Researcher: The target is a bacterial JAB domain-containing protein.

Target sequence: MSCSSRLWRQGLTELRRRGKNRHESGAFLLGHQEGSKRRISKFIYYDDLDPHCLDTGIVVLDGSVFGKLWKICRDVDMKVIADVHTHPGIPLQSFTDRANPMIGVPGHIAIIVPDLARRIVGAEELGVYEYLGNHRWKAYLKKDVPRFFYIGMWS

Starting minibinder sequence: VKTPFERLLEAVRSGANLSPRGRREFDKHFGGAKTPEEAIEIIENMPPEIKAVIFRNREEAREFIEALRRL

Backbone model:
């Protein structure tokens, strides 16, 4: 799975702005799969799909969001590669996160950004999680993250 | 008083043909749908892998679409 450094920095900046230094924010990450490689090329922010999804301090999405998401995917000829959201502190899945995958399909990837995205973080500072089904997840942490999720060295 | 649409969603959700996981994913995708037309748009744009988690087979998905269209 990969993303360009330019797109990743833009995405983190937007997540921070939308979190207002106060609450979590998130996005669906759209792109293409080329053989075994998954390339992220577009962020769709949750509060662009539902302006109220951040009102409670956590991300809450409903069916109208998913309907809009699937239409966008078809219109731009992309698929959901991952989702990303911010945490106030460390990038570990909460019990609620583990119980509630954004995309309930085995193989789906969830990314957690620490510190409400207040700073641009490298891949080793992310929590990257693969959904295995049945509320089970495989974690990629620290040095394991760059081997799974490559952020381009080119600006 | 529930609308015919709300009754249909409740009936499909409660049906023996959905697994517990399929029911949860059904609620996630359709629980906020307000009209039959909105529900049809959701399922017609839905990726095949998501439909396969919700419905046990293609026939059940087609039956749901047909029922929506009769409303």
């Amino acid at each position: 799975m990969s993303c360009s450094s330019r797109l990743w920095r833009q995405g983190l900046t937007e997540l921070r702005r939308r979190g207002k230094n106060r609450h979590e924010s998130g996005a669906f990450l759209l792109g293409h799969q080329e053989g075994s490689k998954r390339r992220i090329s577009k962020f769709i922010y949750y509060d662009d799909l539902d302006p109220h999804c951040l009102d409670t301090g956590i991300v809450v999405l409903d069916g109208s969001v998913f309907g809009k998401l699937w239409k966008i995917c078809r219109d731009v000829d992309m698929k959901v590669i991952a989702d990303v959201h911010t945490h106030p502190g460390i990038p570990l899945q909460s019990f609620t996160d583990r119980a509630n995958p954004m995309i309930g399909v085995p193989g789906h990837i969830a990314i957690i950004v620490p510190d409400l995205a207040r700073r641009i973080v490298g891949a080793e500072e992310l929590g990257v999680y693969e959904y295995l089904g049945n509320h089970r997840w495989k974690a990629y942490l620290k040095k394991d993250v760059p081997r799974f999720f490559y952020i381009g060295m080119w600006s | 008083v529930k609308t015919p649409f709300e009754r249909l969603l409740e009936a499909v959700r409660s049906g023996a043909n959905l697994s517990p996981r399929g029911r949860r994913e059904f609620d996630k995708h359709f629980g906020g749908a307000k009209t039959p037309e909105e529900a049809i748009e959701i399922i017609e744009n839905m990726p095949p892998e998501i439909k396969a988690v919700i419905f046990r087979n293609r026939e059940e998905a087609r039956e749901f679409i047909e029922a929506l269209r009769r409303l």

All structures and binding effects here are predicted by computation rather than measured at the bench.

The first step makes K28->I in the binder's helix 2 and M46->V in a loop. Should I expect them to boost binding?

Modeller: The starting design has no reliable placement on the target, so neither old residue has contacts to name. And no, expect a decline. The variant cannot be placed either, which leaves the loss unexplained. The starting design remains the template, the best design so far, on which each step builds.

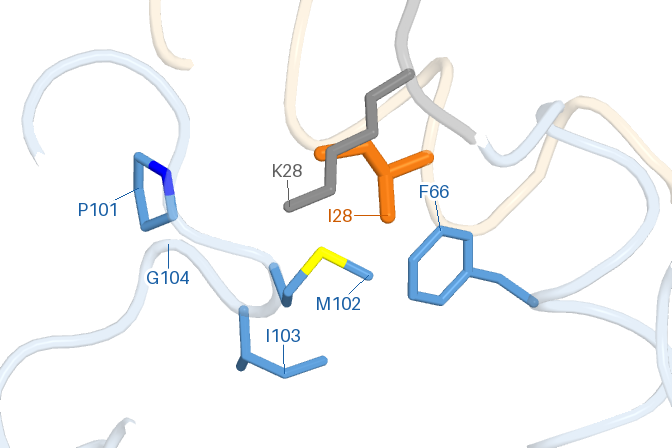
Binder mutation K28->I is shown with target F66, P101, M102, I103 and G104, with the old side chain gray, the new one orange and target residues blue. These views use one predicted model apiece and draw its polar contacts as dashes; a bond that most other predictions lack is treated as absent in the text.

Researcher: Next come E38->A and E41->Y in binder helix 3, with P47->N in the following loop, all without known contacts. Will the binder engage the target more strongly?

Modeller: No, less strongly, by prediction. Two negative charges and a rigid proline are gone, but no dependable pose emerges to show which matters. The template stays.

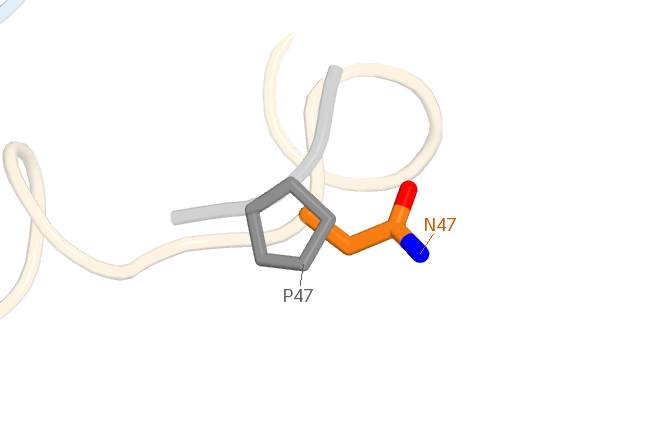
Binder mutation P47->N is shown with the old binder laid onto the new pose and no target residue within drawing range.

Researcher: Take R21->H and E25->L in binder helix 2, plus P47->V, again with no established partners. Does this raise, lower or preserve binding?

Modeller: It lowers predicted binding. The helix gives up two charged side chains and the docking is still uncertain, so contacts offer no reason. None is kept.

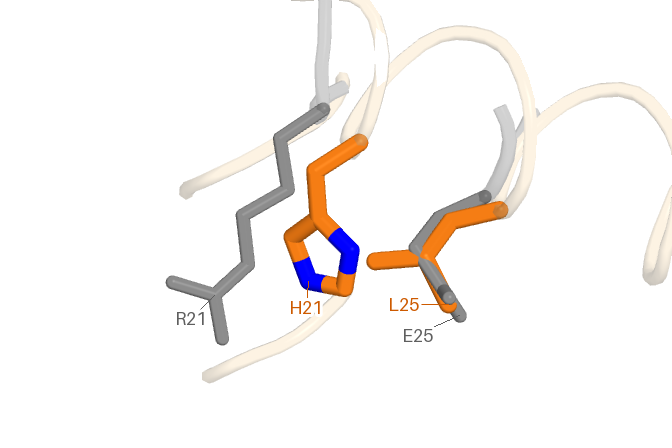
Binder mutations R21->H and E25->L are shown with the old binder overlaid on the new pose and no target residue nearby.

Researcher: What would you anticipate from R24->A and K28->R in binder helix 2, with E49->F in helix 4? Their contacts are likewise unknown.

Modeller: A predicted decline. Arginine keeps the charge at position 28 while the other two positions turn nonpolar, but no clear binding mode results. The template is unchanged.

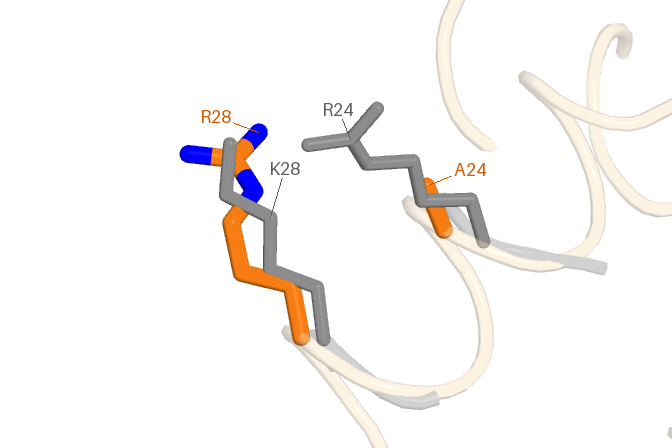
Binder mutations K28->R and R24->A appear with the old binder laid onto the new pose and no target residue in range.

Researcher: Compared with the template, where these residues have no assignable contacts, does a binder with N45->I in helix 3 and the loop mutations G32->K and M46->F have improved binding?

Modeller: No, modelled binding declines. The new hydrophobic side chains and lysine do not settle the binder on any site, and all three are dropped.

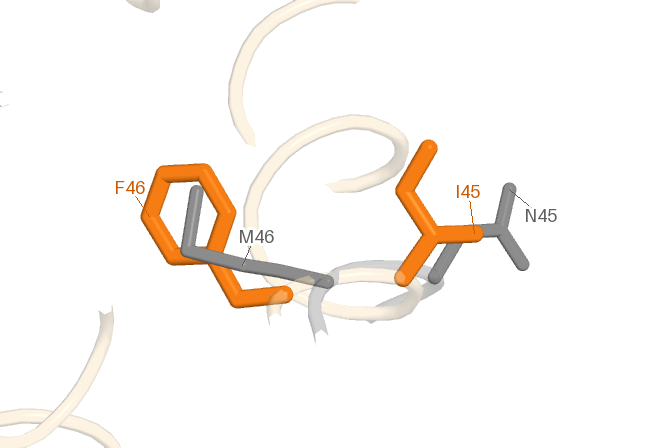
Binder mutations N45->I and M46->F appear with the old binder overlaid on the new pose and no target residue close by.

Researcher: Should I expect a boost from E25->H, N45->D and P47->F? They sit in binder helix 2, helix 3 and the loop after it, still without defined partners.

Modeller: No, expect a decline. With three mutations together and no trustworthy pose, the blame cannot be assigned. The template stands.

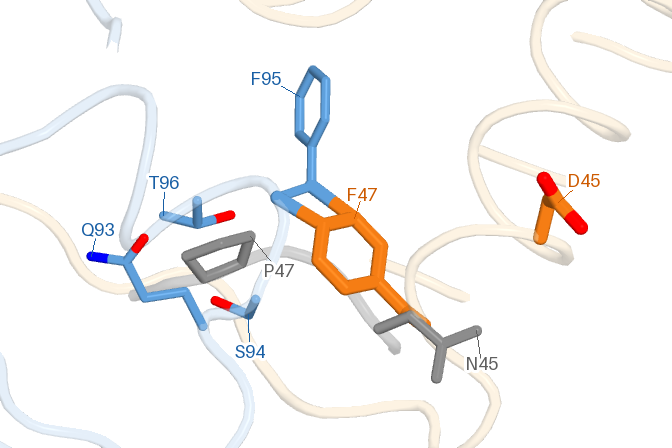
Binder mutations N45->D and P47->F are shown with target Q93, S94, F95 and T96, the old binder laid onto the new pose.

Researcher: K28->W and M46->Y put aromatic rings at the two unplaced binder positions from the first step. Will they let it engage the target more strongly?

Modeller: No, less strongly in the prediction. Large rings can bury plenty of surface when a pocket suits them, but no convincing fit appears here. Neither is carried forward.

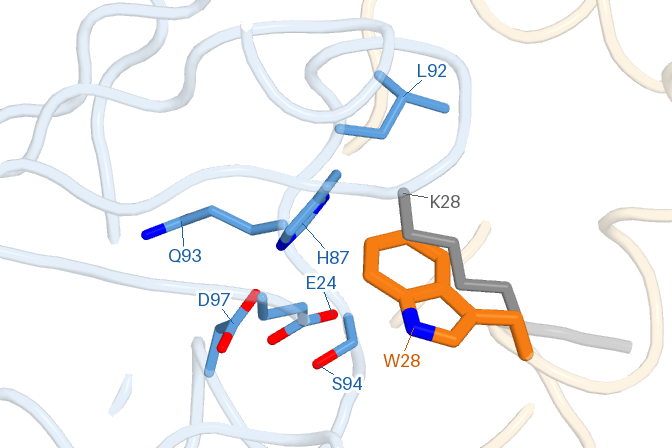
Binder mutation K28->W is shown with target E24, H87, L92, Q93, S94 and D97, the old binder laid onto the new pose.

Researcher: Does P47->A alone, at that binder loop position of unknown contacts, raise, lower or preserve binding?

Modeller: It lowers computed binding, and the pose stays unresolved. Variants with asparagine, valine, phenylalanine and now alanine here all fare worse, and this one isolates the position. Proline restricts the backbone, so it may hold the loop in a useful shape. The template keeps it.

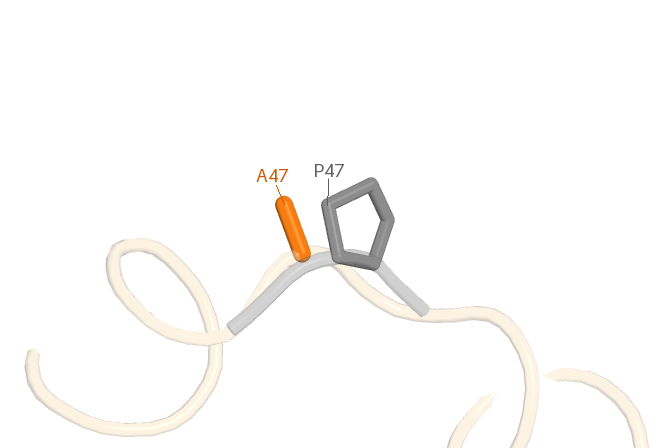
Binder mutation P47->A appears with the old binder overlaid on the new pose and no target residue near enough to draw.

Researcher: What outcome would you anticipate from I50->V in binder helix 4, where the isoleucine has no identifiable partner?

Modeller: A predicted improvement. The binder now takes a credible pose, with its V50 resting against target W70. Valine keeps isoleucine's branched, hydrophobic character with one carbon fewer, which may let the helix sit more comfortably beside the bulky indole ring. This becomes the template.

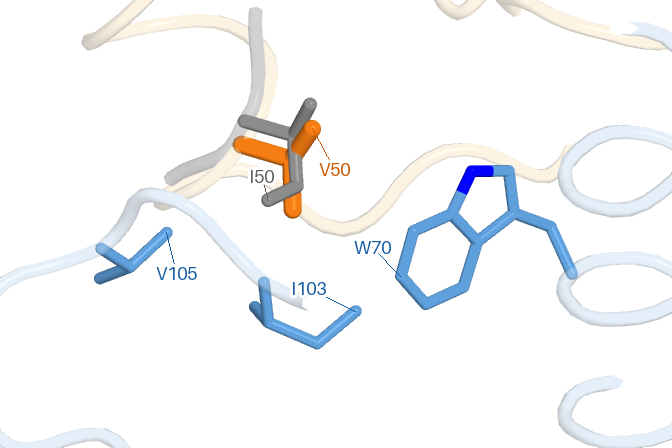
Binder mutation I50->V is shown with target W70, I103 and V105.

Researcher: Now consider K28->L, H29->S and E41->F. In binder helix 2, K28 lies against target F66 and hydrogen bonds to the backbone of target P101 and M102, while H29 contacts target F66 and W70. Binder E41 only grazes target K71. Is binding improved over the template?

Modeller: No, predicted binding declines sharply, and the binder loses its defined pose. Leucine cannot supply lysine's side-chain hydrogen bonds, and serine offers the aromatic rings much less surface than histidine. Either could contribute, though the mutations are not separated. All are discarded.

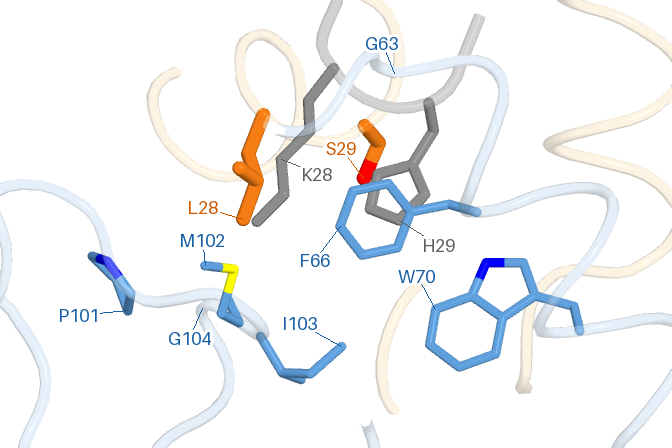
Binder mutations K28->L and H29->S are shown with target residues including F66, W70, P101 and M102.

Researcher: Should I expect H29->N, I43->V and N45->D to boost binding? Binder H29 touches target F66 and W70. In binder helix 3, I43 has no lasting contact, while N45 leans on target W70 and K71 and hydrogen bonds to target R74.

Modeller: Yes, a boost is predicted. Binder N29 hydrogen bonds to target W70, and binder D45 stays against that ring while forming a salt bridge with target R74. Elsewhere, binder E25 gains packing and a backbone hydrogen bond at target G104, and the backbones of binder G32 and target G63 hydrogen bond to each other.

Aspartate is about asparagine's size but complements arginine's charge, so it plausibly helps. It also appears in an earlier losing combination, however, so any benefit may depend on its surroundings. All three mutations enter the template together.

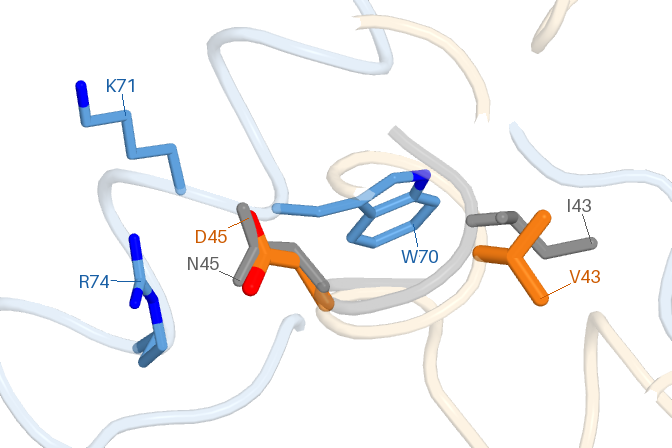
Binder mutations N45->D and I43->V are shown with target W70, K71 and R74.

Researcher: E25->R replaces the binder glutamate that nestles against target G104 and bonds to its backbone. Does that raise, lower or preserve binding?

Modeller: It lowers predicted binding greatly, and no reliable pose survives. Glutamate can accept a hydrogen bond from a backbone NH, whereas arginine is longer, positive and a donor. Losing that fit to the target loop is the likely cause. The template retains E25.

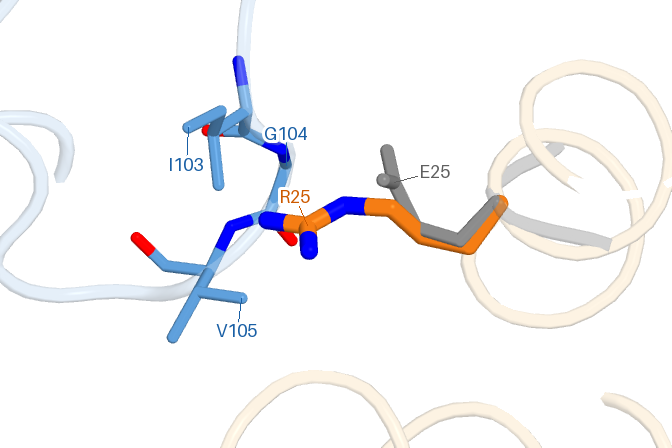
Binder mutation E25->R is shown with target I103, G104 and V105, the variant laid onto the earlier design's pose.

Researcher: What would you anticipate from R21->E with I65->V? Binder R21 just brushes target G104, P106, G133 and N134, and binder I65, in helix 5, makes no consistent contact.

Modeller: An improvement in modelled binding. Binder E21 lies against target Y131 and hydrogen bonds both to it and to the backbone of target N134. Binder V65 still has no regular partner. The shorter, acidic side chain seems to turn glancing contacts into specific ones, though its effect is not isolated. Both mutations are kept.

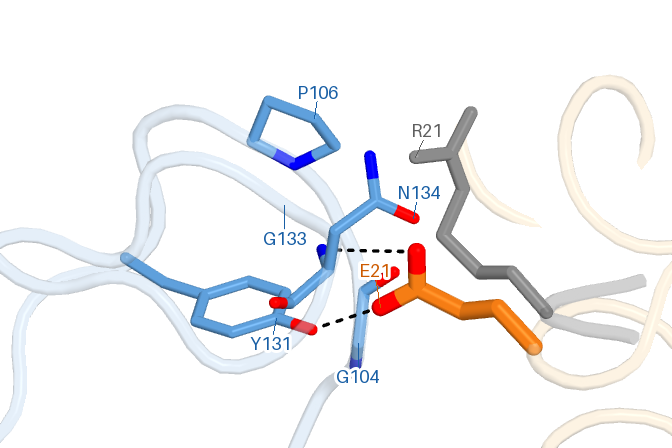
Binder mutation R21->E is shown with target G104, P106, Y131, G133 and N134.

Researcher: Will V1->M at the binder's N terminus and E59->A in helix 5 let it engage the target more strongly? Neither old residue holds a target contact.

Modeller: Yes, more strongly, as predicted. The new residues hold none either, but binder E41 gains a salt bridge with target K71, and binder D45 now presses against that lysine. A small shift of helix 3 could be involved, although how these mutations would cause it is unclear. Both join the template.

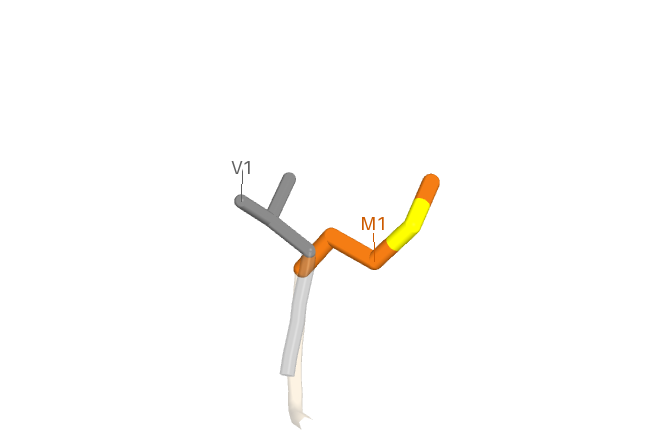
Binder mutation V1->M is shown with no target residue close enough to draw.

Researcher: A16->P in a binder loop and A61->I in helix 5 also replace residues without stable target contacts. Compared with the template, is binding improved?

Modeller: No, computed binding declines. Neither new residue engages the target, and the salt bridge from binder E41 to target K71 disappears. A stiffer loop or a bulkier helix residue might disturb the binder's shape. Neither is adopted.

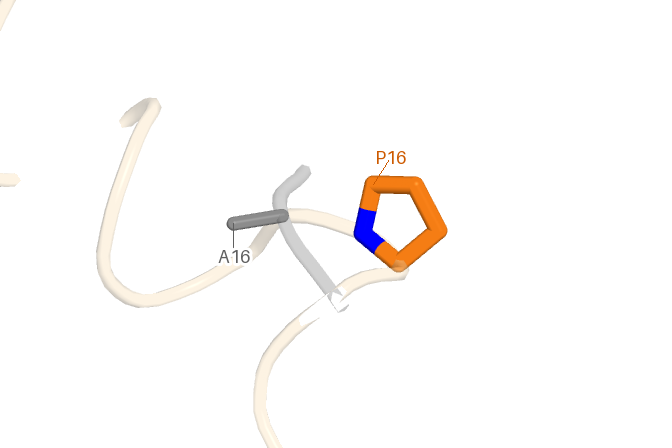
Binder mutation A16->P is shown with no target residue in drawing range.

Researcher: Should I expect a boost from L8->H in binder helix 1 and I42->V in helix 3? L8 has no persistent target contact, and I42 only skims target G67.

Modeller: No, expect a steep decline. The binder can no longer be placed with confidence, which those sparse contacts hardly explain. Both mutations reduce hydrophobic character, so they may loosen the binder's own packing. The template stays.

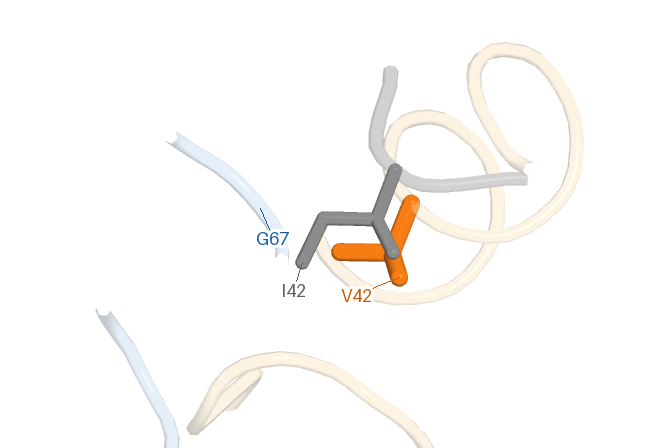
Binder mutation I42->V is shown with target G67.

Researcher: Will E21->Q, G32->P and E41->L make the binder engage more strongly? Its E21 bonds to target Y131 and N134, its loop residue G32 lightly touches target G63 and S64, and its E41 pairs with target K71.

Modeller: No, far less strongly in the prediction. Binder Q21 bonds to the backbone of target G104 instead of the former partners, and binder L41 loses the salt bridge. Binder P32 does settle against target G63 and S64, but the lost polar contacts may outweigh that, or proline may strain the loop. None is retained.

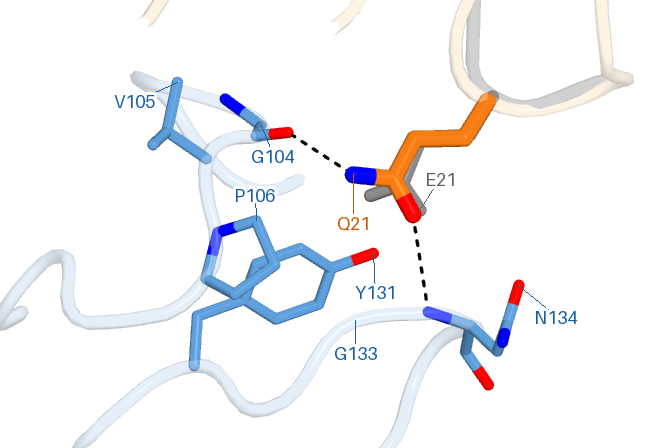
Binder mutation E21->Q is shown with target residues including G104, Y131 and N134.

Researcher: Take S19->T in a binder loop, F26->Y in helix 2 and E63->R in helix 5, where no old residue keeps contact with the target. Does the set raise, lower or preserve binding?

Modeller: It raises predicted binding. The new residues find no steady partners on the target, and binder D45 even loses its packing against target K71, so the contacts do not explain the gain. All three pass into the template.

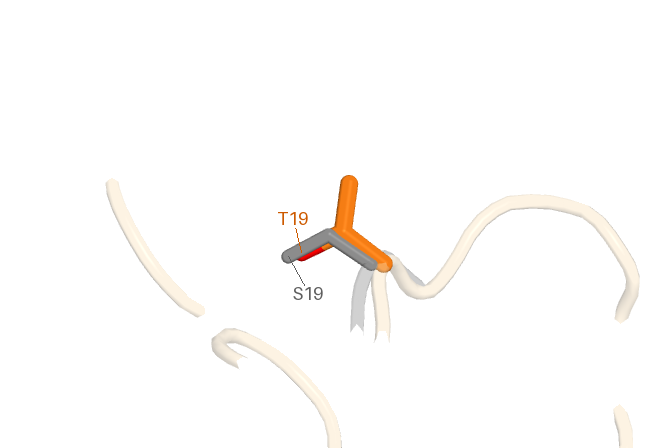
Binder mutation S19->T is shown with no target residue near enough to include.

Researcher: Which design is best overall?

Modeller: That template, which has a confident interface and is predicted to bind far better than the start. It carries V1->M, S19->T, R21->E, F26->Y, H29->N, I43->V, N45->D, I50->V, E59->A, E63->R and I65->V.

Final sequence: MKTPFERLLEAVRSGANLTPEGRREYDKNFGGAKTPEEAIEIVEDMPPEVKAVIFRNRAEARRFVEALRRL

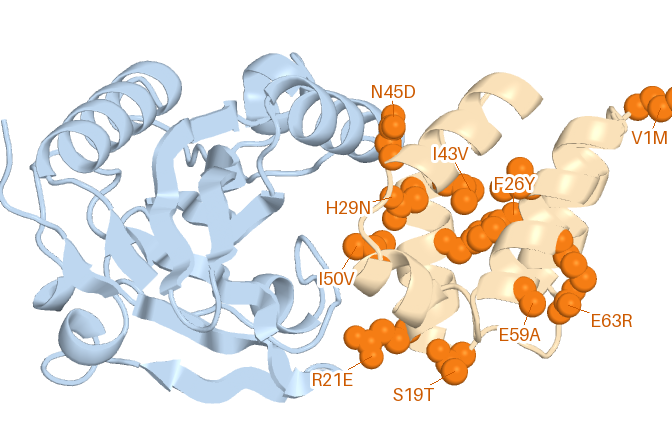
The whole final complex shows the target in pale blue and the binder in pale orange, with side chains that differ from the start as orange spheres.

Researcher: What does this target want from a binder?

Modeller: The predictions favor compact nonpolar side chains on its hydrophobic surface, with binder P47 and V50 against target W70, binder I42 against target G67, and binder V53, joined by E49, against target V105. Beside these, they favor a small polar residue, binder N29, bonding to target W70, and an acid, binder D45, pairing with target R74.

Along binder helix 2, they favor hydrogen bonding, much of it to target backbone. Binder E21 reaches target Y131 and N134, binder R24 reaches target H135, and binder E25 meets target G104. Binder K28 lies across target F66 and bonds to target P101 and M102.

Single mutations argue most clearly against arginine at binder position 25, alanine at 47 and the larger isoleucine at 50. Combined mutations suggest, less directly, leaving binder E21, K28 and E41 alone and preserving hydrophobic L8 and I42. Swapping charged interface residues for greasy ones is repeatedly part of losing variants. Positions away from the target also shift predicted binding in both directions, so they should not be treated as neutral.